Side-chain swaps in a nanobody against a peptidoglycan binding-like domain

The nanobody covers a surface of its target, a peptidoglycan binding-like domain-containing protein, where several short strands and their neighbouring loops lie beside a helix. The patch mixes small polar side chains, exposed backbone and a few hydrophobic groups.

Target sequence: MKESRVLRAKAGVAVGAMLLAGLGVAGTATQANAATSWCNKTLGRFIGGGNGHELANIPARGSTDNCITAEGASGSHVTAIQNALRHCHKRTKVEVDGHFGAITEEELEIVQSRLGLKDDGVYGPKTRDKLKWRSTSGHCATLP

Starting nanobody: EVQLVESGGGLVQAGGSLRLSCVASGITISDLILAWYRQPPGNERDWVATIYNSITAYADSVKGRFTVSRDNAKNTLYLQMNSLEPEDTATYYCWDANNNIWGQGTLVTVSS

A model of the two together, with the target as the first chain:
């Protein structure tokens, strides 16, 4: 349901109205990738306010970490979110399997609510900035 | 289909050196955050080193003695371990942090 706002704009009606209608000017196919792109990978970033030893994978598309993802997504960007939820926010129901399912959505909603965010179960830049990320050394911290 | 396979472990005397390898298949390592962990007998896995692009980081206990590197053409991650101490005895694992994939481990035993 919460994911379906984004997915409906992308999957259900995007063929006719949602993602394409707003972006189809000028004859280039630079759709939602420029404005509200879906994450499809990660970028490595330092967490905890410095260039210390604490690297974490952050959901991304191309060279930007300004992207969204939600239920139905799969890949390393989902793995990164699940690592954060399970290990840094103690959401132990979340499996780190790279598949954004209903459990990942529900647990993200809980964490979003606790962080004072809109608890829609949709990952985006506001969630990125508040979430504690798990570094490769096992440290948990927000992005600087 | 994605696999990480460590090798190069064995028995070595204190003060000695070993080079561990981690060969990846089913995935290209060049853009990944990769790490080495080790698990001493009867203990939890401890972080050893991380590599991402040209950035490396090390646990304090191994700084100056261990060097992490990779060869993208061979799709292989390395850990050069010098000045080995008995406390370095552990099973060493490589980790693909992007996909949360672990290798099976390779045992390093450092005798005094």
């Amino acid at each position: 349901m919460k994911e379906s706002r984004v997915l409906r704009a992308k999957a259900g009606v995007a063929v006719g109205a949602m993602l394409l209608a707003g972006l189809g000017v000028a004859g280039t196919a630079t759709q939602a990738n420029a404005a509200t792109s879906w994450c499809n990978k990660t970028l490595g970033r330092f967490i905890g306010g410095g260039n210390g030893h604490e690297l974490a994978n952050i959901p991304a598309r191309g060279s930007t970490d300004n992207c969204i993802t939600a239920e139905g997504a799969s890949g390393s960007h989902v793995t990164a979110i699940q690592n954060a939820l399970r290990h840094c926010h103690k959401r132990t129901k979340v499996e780190v399997d790279g598949h954004f399912g209903a459990i990942t959505e529900e647990e993200l909603e809980i964490v979003q609510s606790r962080l004072g965010l809109k608890d829609d179960g949709v990952y985006g830049p506001k969630t990125r900035d508040k979430l504690k990320w798990r570094s490769t050394s096992g440290h948990c911290a927000t992005l600087p | 289909e994605v696999q990480l396979v460590e090798s190069g472990g064995g028995l070595v005397q204190a003060g000695g050196s070993l080079r561990l390898s981690c060969v990846a298949s089913g995935i290209t390592i060049s853009d990944l955050i990769l790490a080495w962990y080790r698990q001493p007998p009867g203990n939890e896995r401890d972080w050893v080193a991380t590599i991402y692009n040209s950035i490396t980081a090390y646990a304090d206990s191994v700084k100056g003695r261990f060097t992490v590197s990779r060869d993208n053409a061979k799709n292989t991650l390395y850990l050069q371990m010098n000045s080995l101490e008995p406390e370095d005895t552990a099973t060493y694992y490589c980790w693909d942090a992007n996909n949360n994939i672990w290798g099976q481990g390779t045992l390093v035993t450092v005798s005094s």

Residues are numbered sequentially along each chain, not by an antibody scheme. All structures are models, and computation rather than measurement decides whether a swap strengthens binding, weakens it or leaves it unchanged. Each mutant carries one swap in the nanobody and is compared with the parent, the best design up to that point.

The first mutant, Y52L, alters a CDR2 tyrosine that hydrogen-bonds to the backbone of target G44 and packs against target G44 and L55. Predicted binding is much weaker, and the mutant has no reliable modelled position on the target. Leucine is hydrophobic but lacks both the flat ring and the hydroxyl, either of which may be needed against this strand.

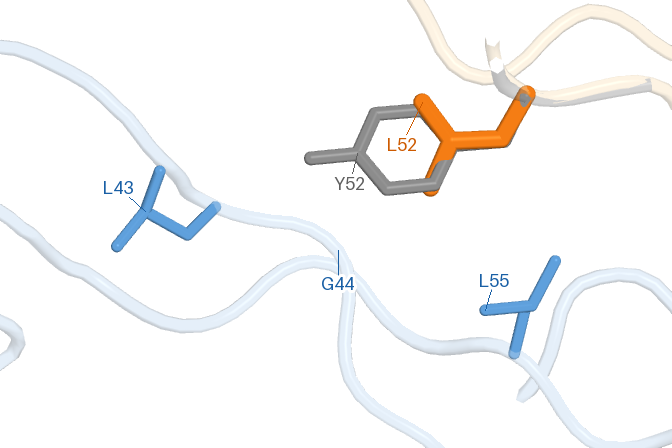
Y52L overlaid on the parent's pose near target L43, G44 and L55, with the old side chain gray, the new one orange and target residues blue. Each close-up shows one of several predicted models, with close polar atoms joined by dashes; the text follows the consensus of the predictions, so the two can differ.

In CDR3, W95H replaces a tryptophan that rests against target T136. This mutant is expected to be a far weaker binder, and its placement is uncertain. Histidine is smaller and more polar, and probably cannot cover the threonine as the broad indole ring does.

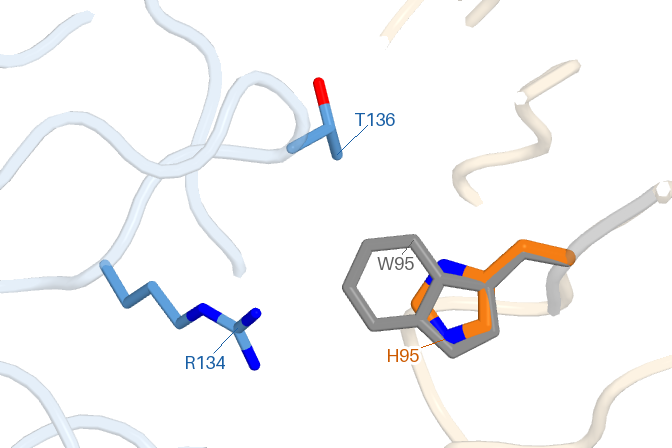
W95H overlaid on the parent's pose, with target R134 and T136.

Y52V puts a short, branched side chain in place of the tyrosine that meets target G44 and L55. The result is a much poorer predicted binder with no dependable pose. Valine has less reach than leucine and likewise offers no side-chain hydrogen bond, which suggests that hydrophobic character alone is insufficient here.

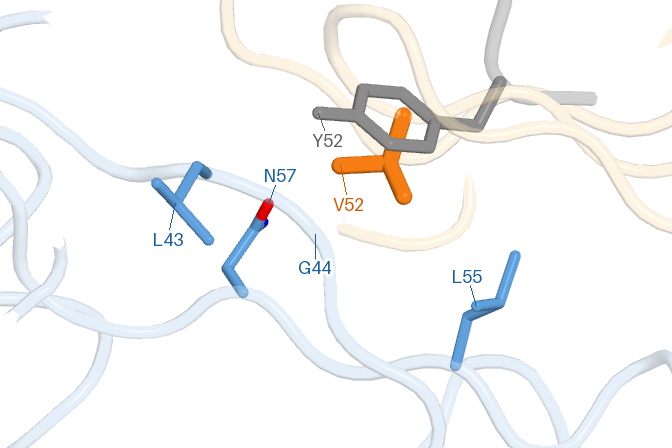
Y52V with target L43, G44, L55 and N57.

The CDR3 residue N99 only grazes S76 and T79 on the target's helix, and N99Y enlarges it to an aromatic ring. Predicted binding is far weaker, with no convincing complex. The asparagine's faint contacts do not explain so large a loss, though the ring might crowd the helix or disturb the shape of CDR3.

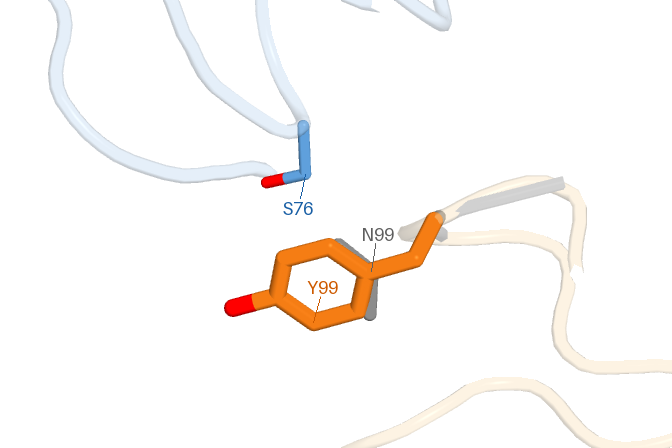
N99Y overlaid on the parent's pose, beside target S76.

Y52T keeps a hydroxyl at the CDR2 position that bonds to the target's G44 backbone, but sets it on a short side chain. The mutant is expected to be a much weaker binder, and the model cannot place it with confidence. Threonine's hydroxyl sits close to its own main chain and presumably falls short of the partner that tyrosine reaches.

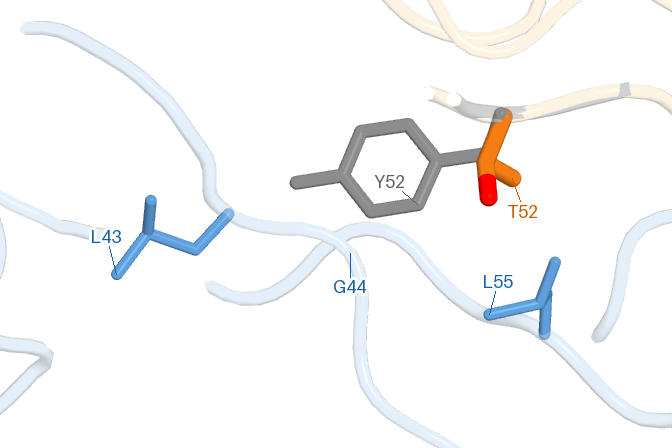
Y52T overlaid on the parent's pose, with target L43, G44 and L55.

A57G removes the methyl group with which the nanobody's A57, in CDR2, packs against target H53. Predicted binding is about the same, and the parent is retained. The glycine merely brushes target G52, so the alanine's contact with the histidine appears to contribute little.

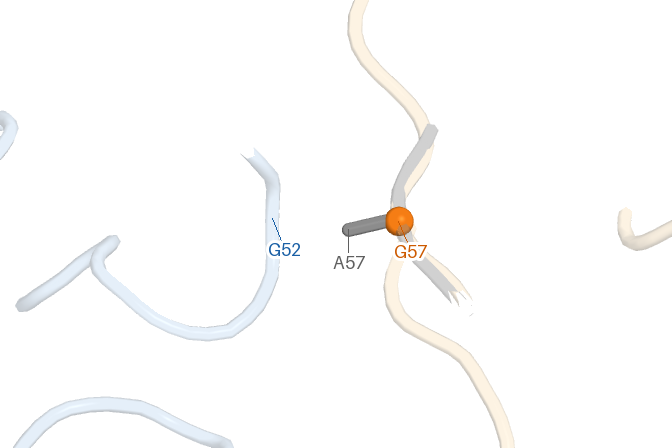
A57G near target G52, with the parent overlaid on the mutant's pose.

The nanobody's A97, in CDR3, lies in faint contact with target N57, T79, N83 and T136. Lengthening it through A97Q gives a poorer predicted binder. The glutamine hydrogen-bonds to the backbone of target R134 and packs on target T136, while the nanobody's I33 gains contact with target A56. These additions do not account for the decline; one possibility is that stripping water from the amide costs more than its new bond returns.

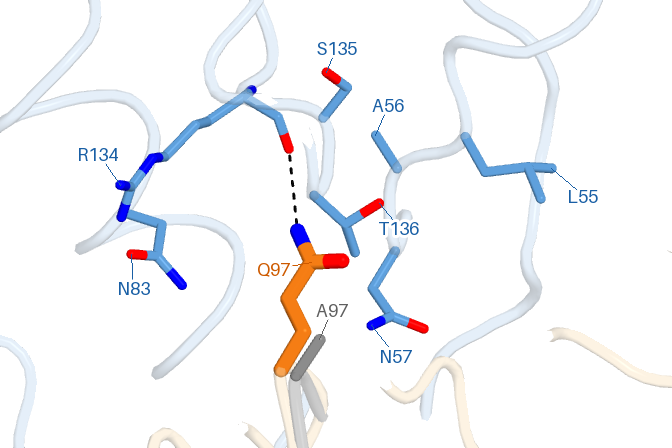
A97Q among target A56, N57, N83, R134, S135 and T136.

I55Q makes a polar residue of the CDR2 isoleucine that packs against target F46. Predicted binding is much weaker. Glutamine still touches the phenylalanine, but the nanobody's Y37 loses its packing on target T136, and its N100 loses packing on target V96. An amide is probably a poor substitute for hydrocarbon against this ring, and the distant losses suggest a small shift of the whole nanobody.

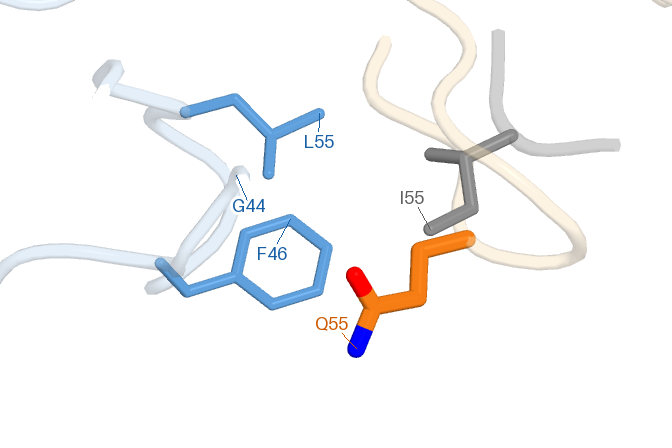
I55Q with target G44, F46 and L55.

With Y52S, the tyrosine lying on target G44 and L55 shrinks to a serine. This is a far poorer predicted binder, for which no trustworthy pose emerges. As with threonine, a hydroxyl seems of little use without the ring that carries it out to the target's backbone.

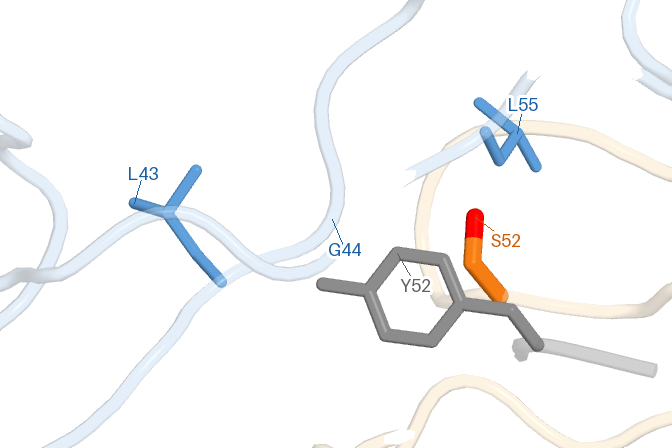
Y52S with target L43, G44 and L55.

A57L extends the CDR2 alanine that touches target H53 into a larger, branched hydrocarbon. Predicted binding is stronger, and this mutant becomes the parent. The leucine keeps the contact with target H53 and also reaches target F46, the ring already met by the nanobody's I55. The nanobody's I33 and Y37 both lose packing on target T136, but fuller burial of the phenylalanine apparently outweighs that cost.

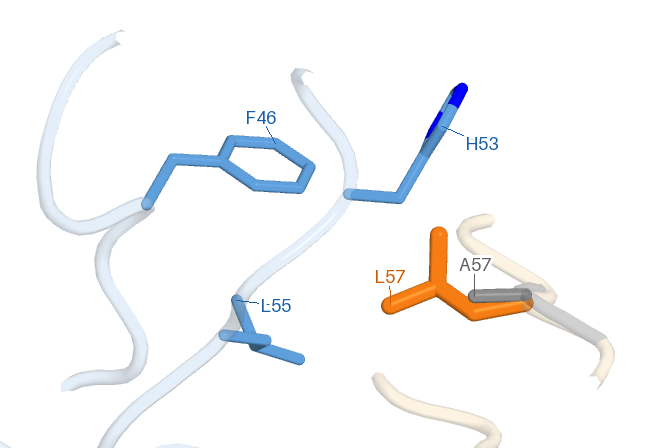
A57L with target F46, H53 and L55.

In CDR3, N98 hydrogen-bonds to both T42 and N57 of the target, and N98H exchanges its amide for an imidazole. Against the new parent, the mutant is expected to be a much weaker binder. Histidine keeps the bond to target T42, and both bonds to and packs on target S76, but the link to target N57 is gone. The compact amide's ability to bridge two strand residues seems to matter more than the added helix contact.

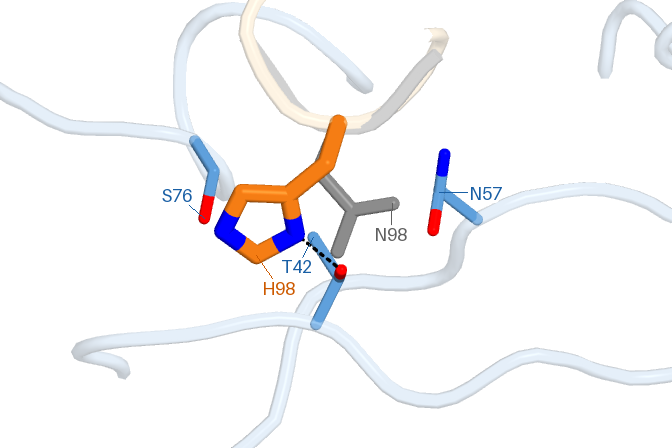
N98H with target T42, N57 and S76.

Y52G deletes the side chain that packs on target G44 and L55 and bonds to the G44 backbone. Predicted binding is far weaker, and the binding position is unresolved. Glycine can supply neither interaction, and its flexibility may also loosen CDR2.

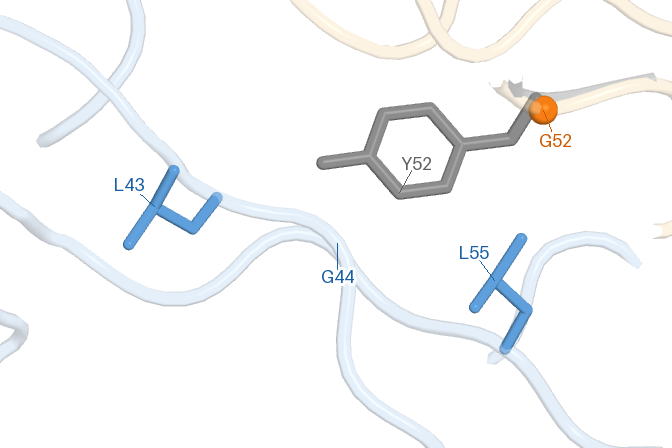
Y52G overlaid on the parent's pose, with target L43, G44 and L55.

L57Y introduces an aromatic ring where the parent's leucine lies against target F46 and H53. The mutant is a much poorer predicted binder and has no credible pose. Although two target rings are nearby, a long, rigid tyrosine probably fits between them less readily than leucine does.

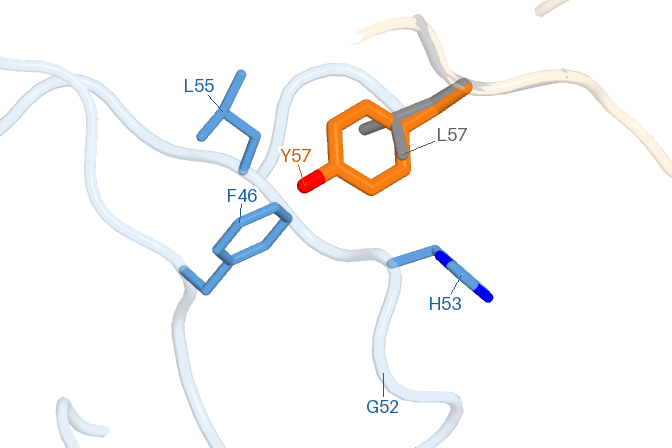
L57Y overlaid on the parent's pose, with target F46, G52, H53 and L55.

The CDR1 residue I33 packs on target L55 and N57 in the current parent, and I33T makes it smaller and polar. Predicted binding is much weaker. Threonine forms a hydrogen bond to target N57, but the packing disappears, as does the bond from the nanobody's N98 to that same asparagine. The hydroxyl may compete for a partner that is already satisfied, while leaving target L55 less well covered.

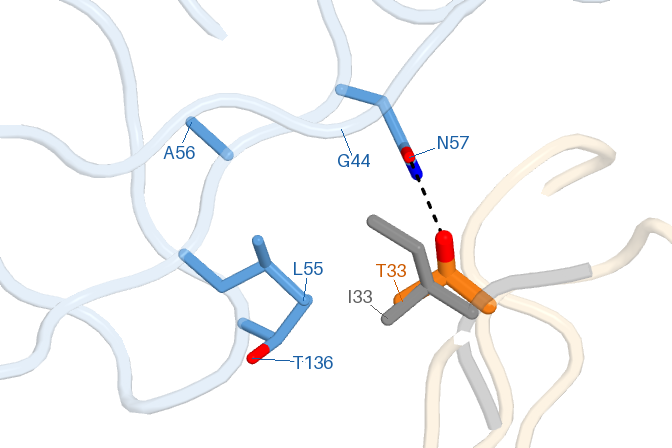
I33T with target G44, L55, A56, N57 and T136.

N98L substitutes a nonpolar side chain of similar size for the asparagine bonded to target T42 and N57. A far weaker binder is expected. Leucine packs on target N57 and S76 but makes neither hydrogen bond, and the nanobody's N100 loses both its backbone bond and its packing at target V96. New contacts from the nanobody's I33 to target A56 and T136, and from its L57 to target L55, do not compensate. Together with N98H, this points to a need for the paired hydrogen bonds.

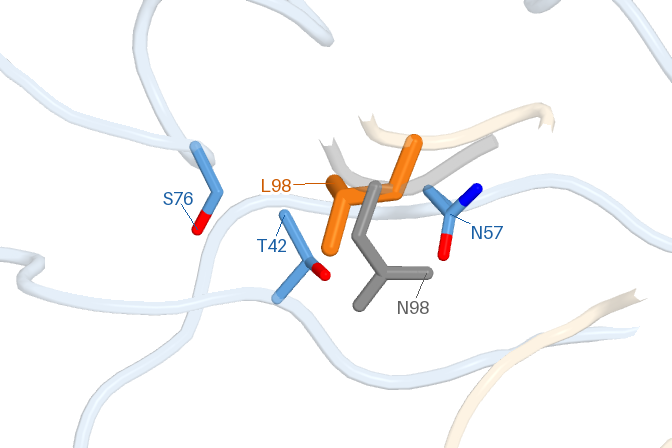
N98L with target T42, N57 and S76.

L57H places a polar ring at the CDR2 position where leucine touches target F46 and H53. Predicted binding is much weaker than the parent's. The histidine retains only the contact with target H53, and the nanobody's I33 trades its packing on target L55 for target T136. Losing the phenylalanine contact is a likely cause, consistent with the advantage of leucine over alanine.

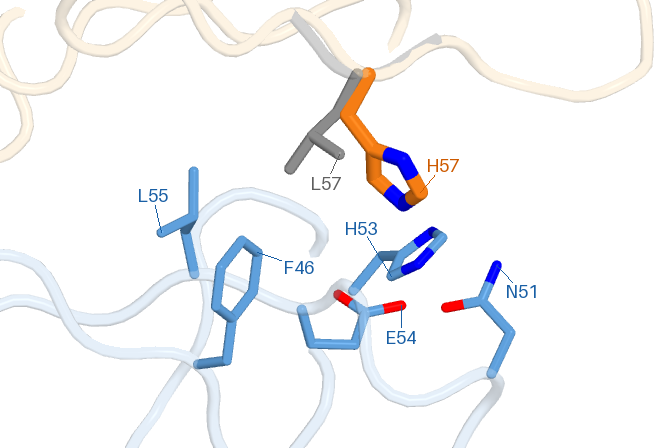
L57H with target F46, N51, H53, E54 and L55.

Y52N offers an amide in place of the tyrosine that engages the target's G44 backbone and L55 side chain. It is a far poorer predicted binder, with no well-defined placement. Asparagine can form hydrogen bonds but lacks tyrosine's length and flat packing surface, and the substitutions at this position together suggest that these features work in combination.

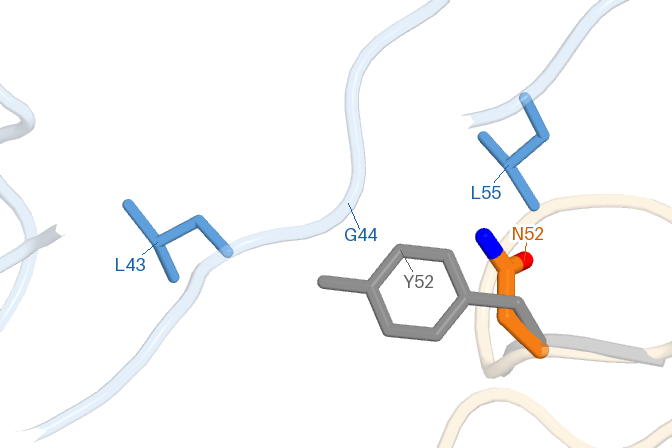
Y52N overlaid on the parent's pose, with target L43, G44 and L55.

A97F puts a large nonpolar ring on the CDR3 alanine, which in this parent only just reaches target N57 and T136. The mutant is expected to be a stronger binder and becomes the parent. Phenylalanine packs on target A56, N57, S135 and T136, and the nanobody's W95 gains contact with target R134. The ring appears to fill space between two target segments without burying a polar group, which may be why it helps where glutamine, tested in the earlier parent, does not.

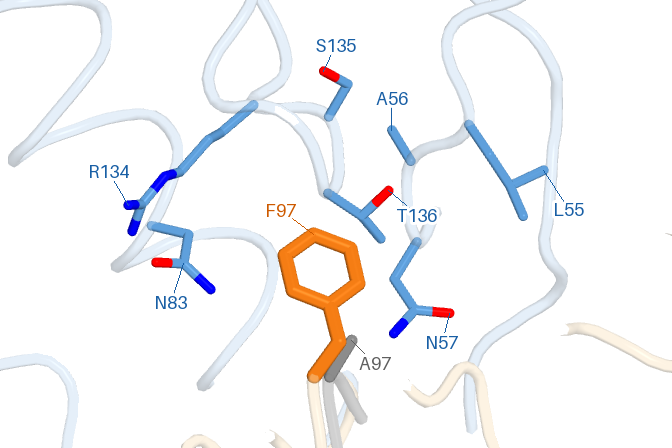
A97F among target L55, A56, N57, R134, S135 and T136.

The best design overall carries A57L and A97F. Its predicted binding is much stronger than that of the starting nanobody, and its interface is modelled with confidence.

Final nanobody: EVQLVESGGGLVQAGGSLRLSCVASGITISDLILAWYRQPPGNERDWVATIYNSITLYADSVKGRFTVSRDNAKNTLYLQMNSLEPEDTATYYCWDFNNNIWGQGTLVTVSS

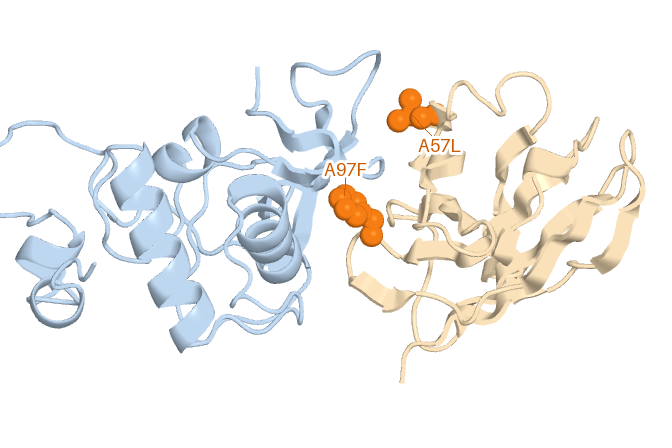
The final complex, with the target pale blue, the nanobody pale orange and the side chains that differ from the start as orange spheres.

Against this target, the predictions favor aliphatic side chains at nanobody positions 33, 55 and 57: isoleucine on target L55 and N57, isoleucine on target F46, and leucine across target F46 and H53. They favor large aromatics at nanobody positions 95 and 97, with tryptophan on target R134 and T136 and phenylalanine reaching from target A56 and N57 to S135 and T136. The preferred hydrogen bonds come from the nanobody's Y52, whose ring also packs against the target, to the target's G44 backbone, and from its N98 to target T42 and N57. The nanobody's framework residues Y37, W47 and T50 meet target T136 and S137, and its N100 meets target V96, although no swap tests these contacts.

The predictions argue against shortening the nanobody's Y52 or W95, breaking the paired bonds of its N98, placing polar side chains at its positions 33, 55 or 97, and introducing tyrosine or histidine at its position 57 or tyrosine at 99. A new hydrogen bond alone is no guarantee of stronger predicted binding. The modelled gains come from enlarging lightly engaged alanines into well-fitting nonpolar side chains while the existing hydrogen bonds stay intact.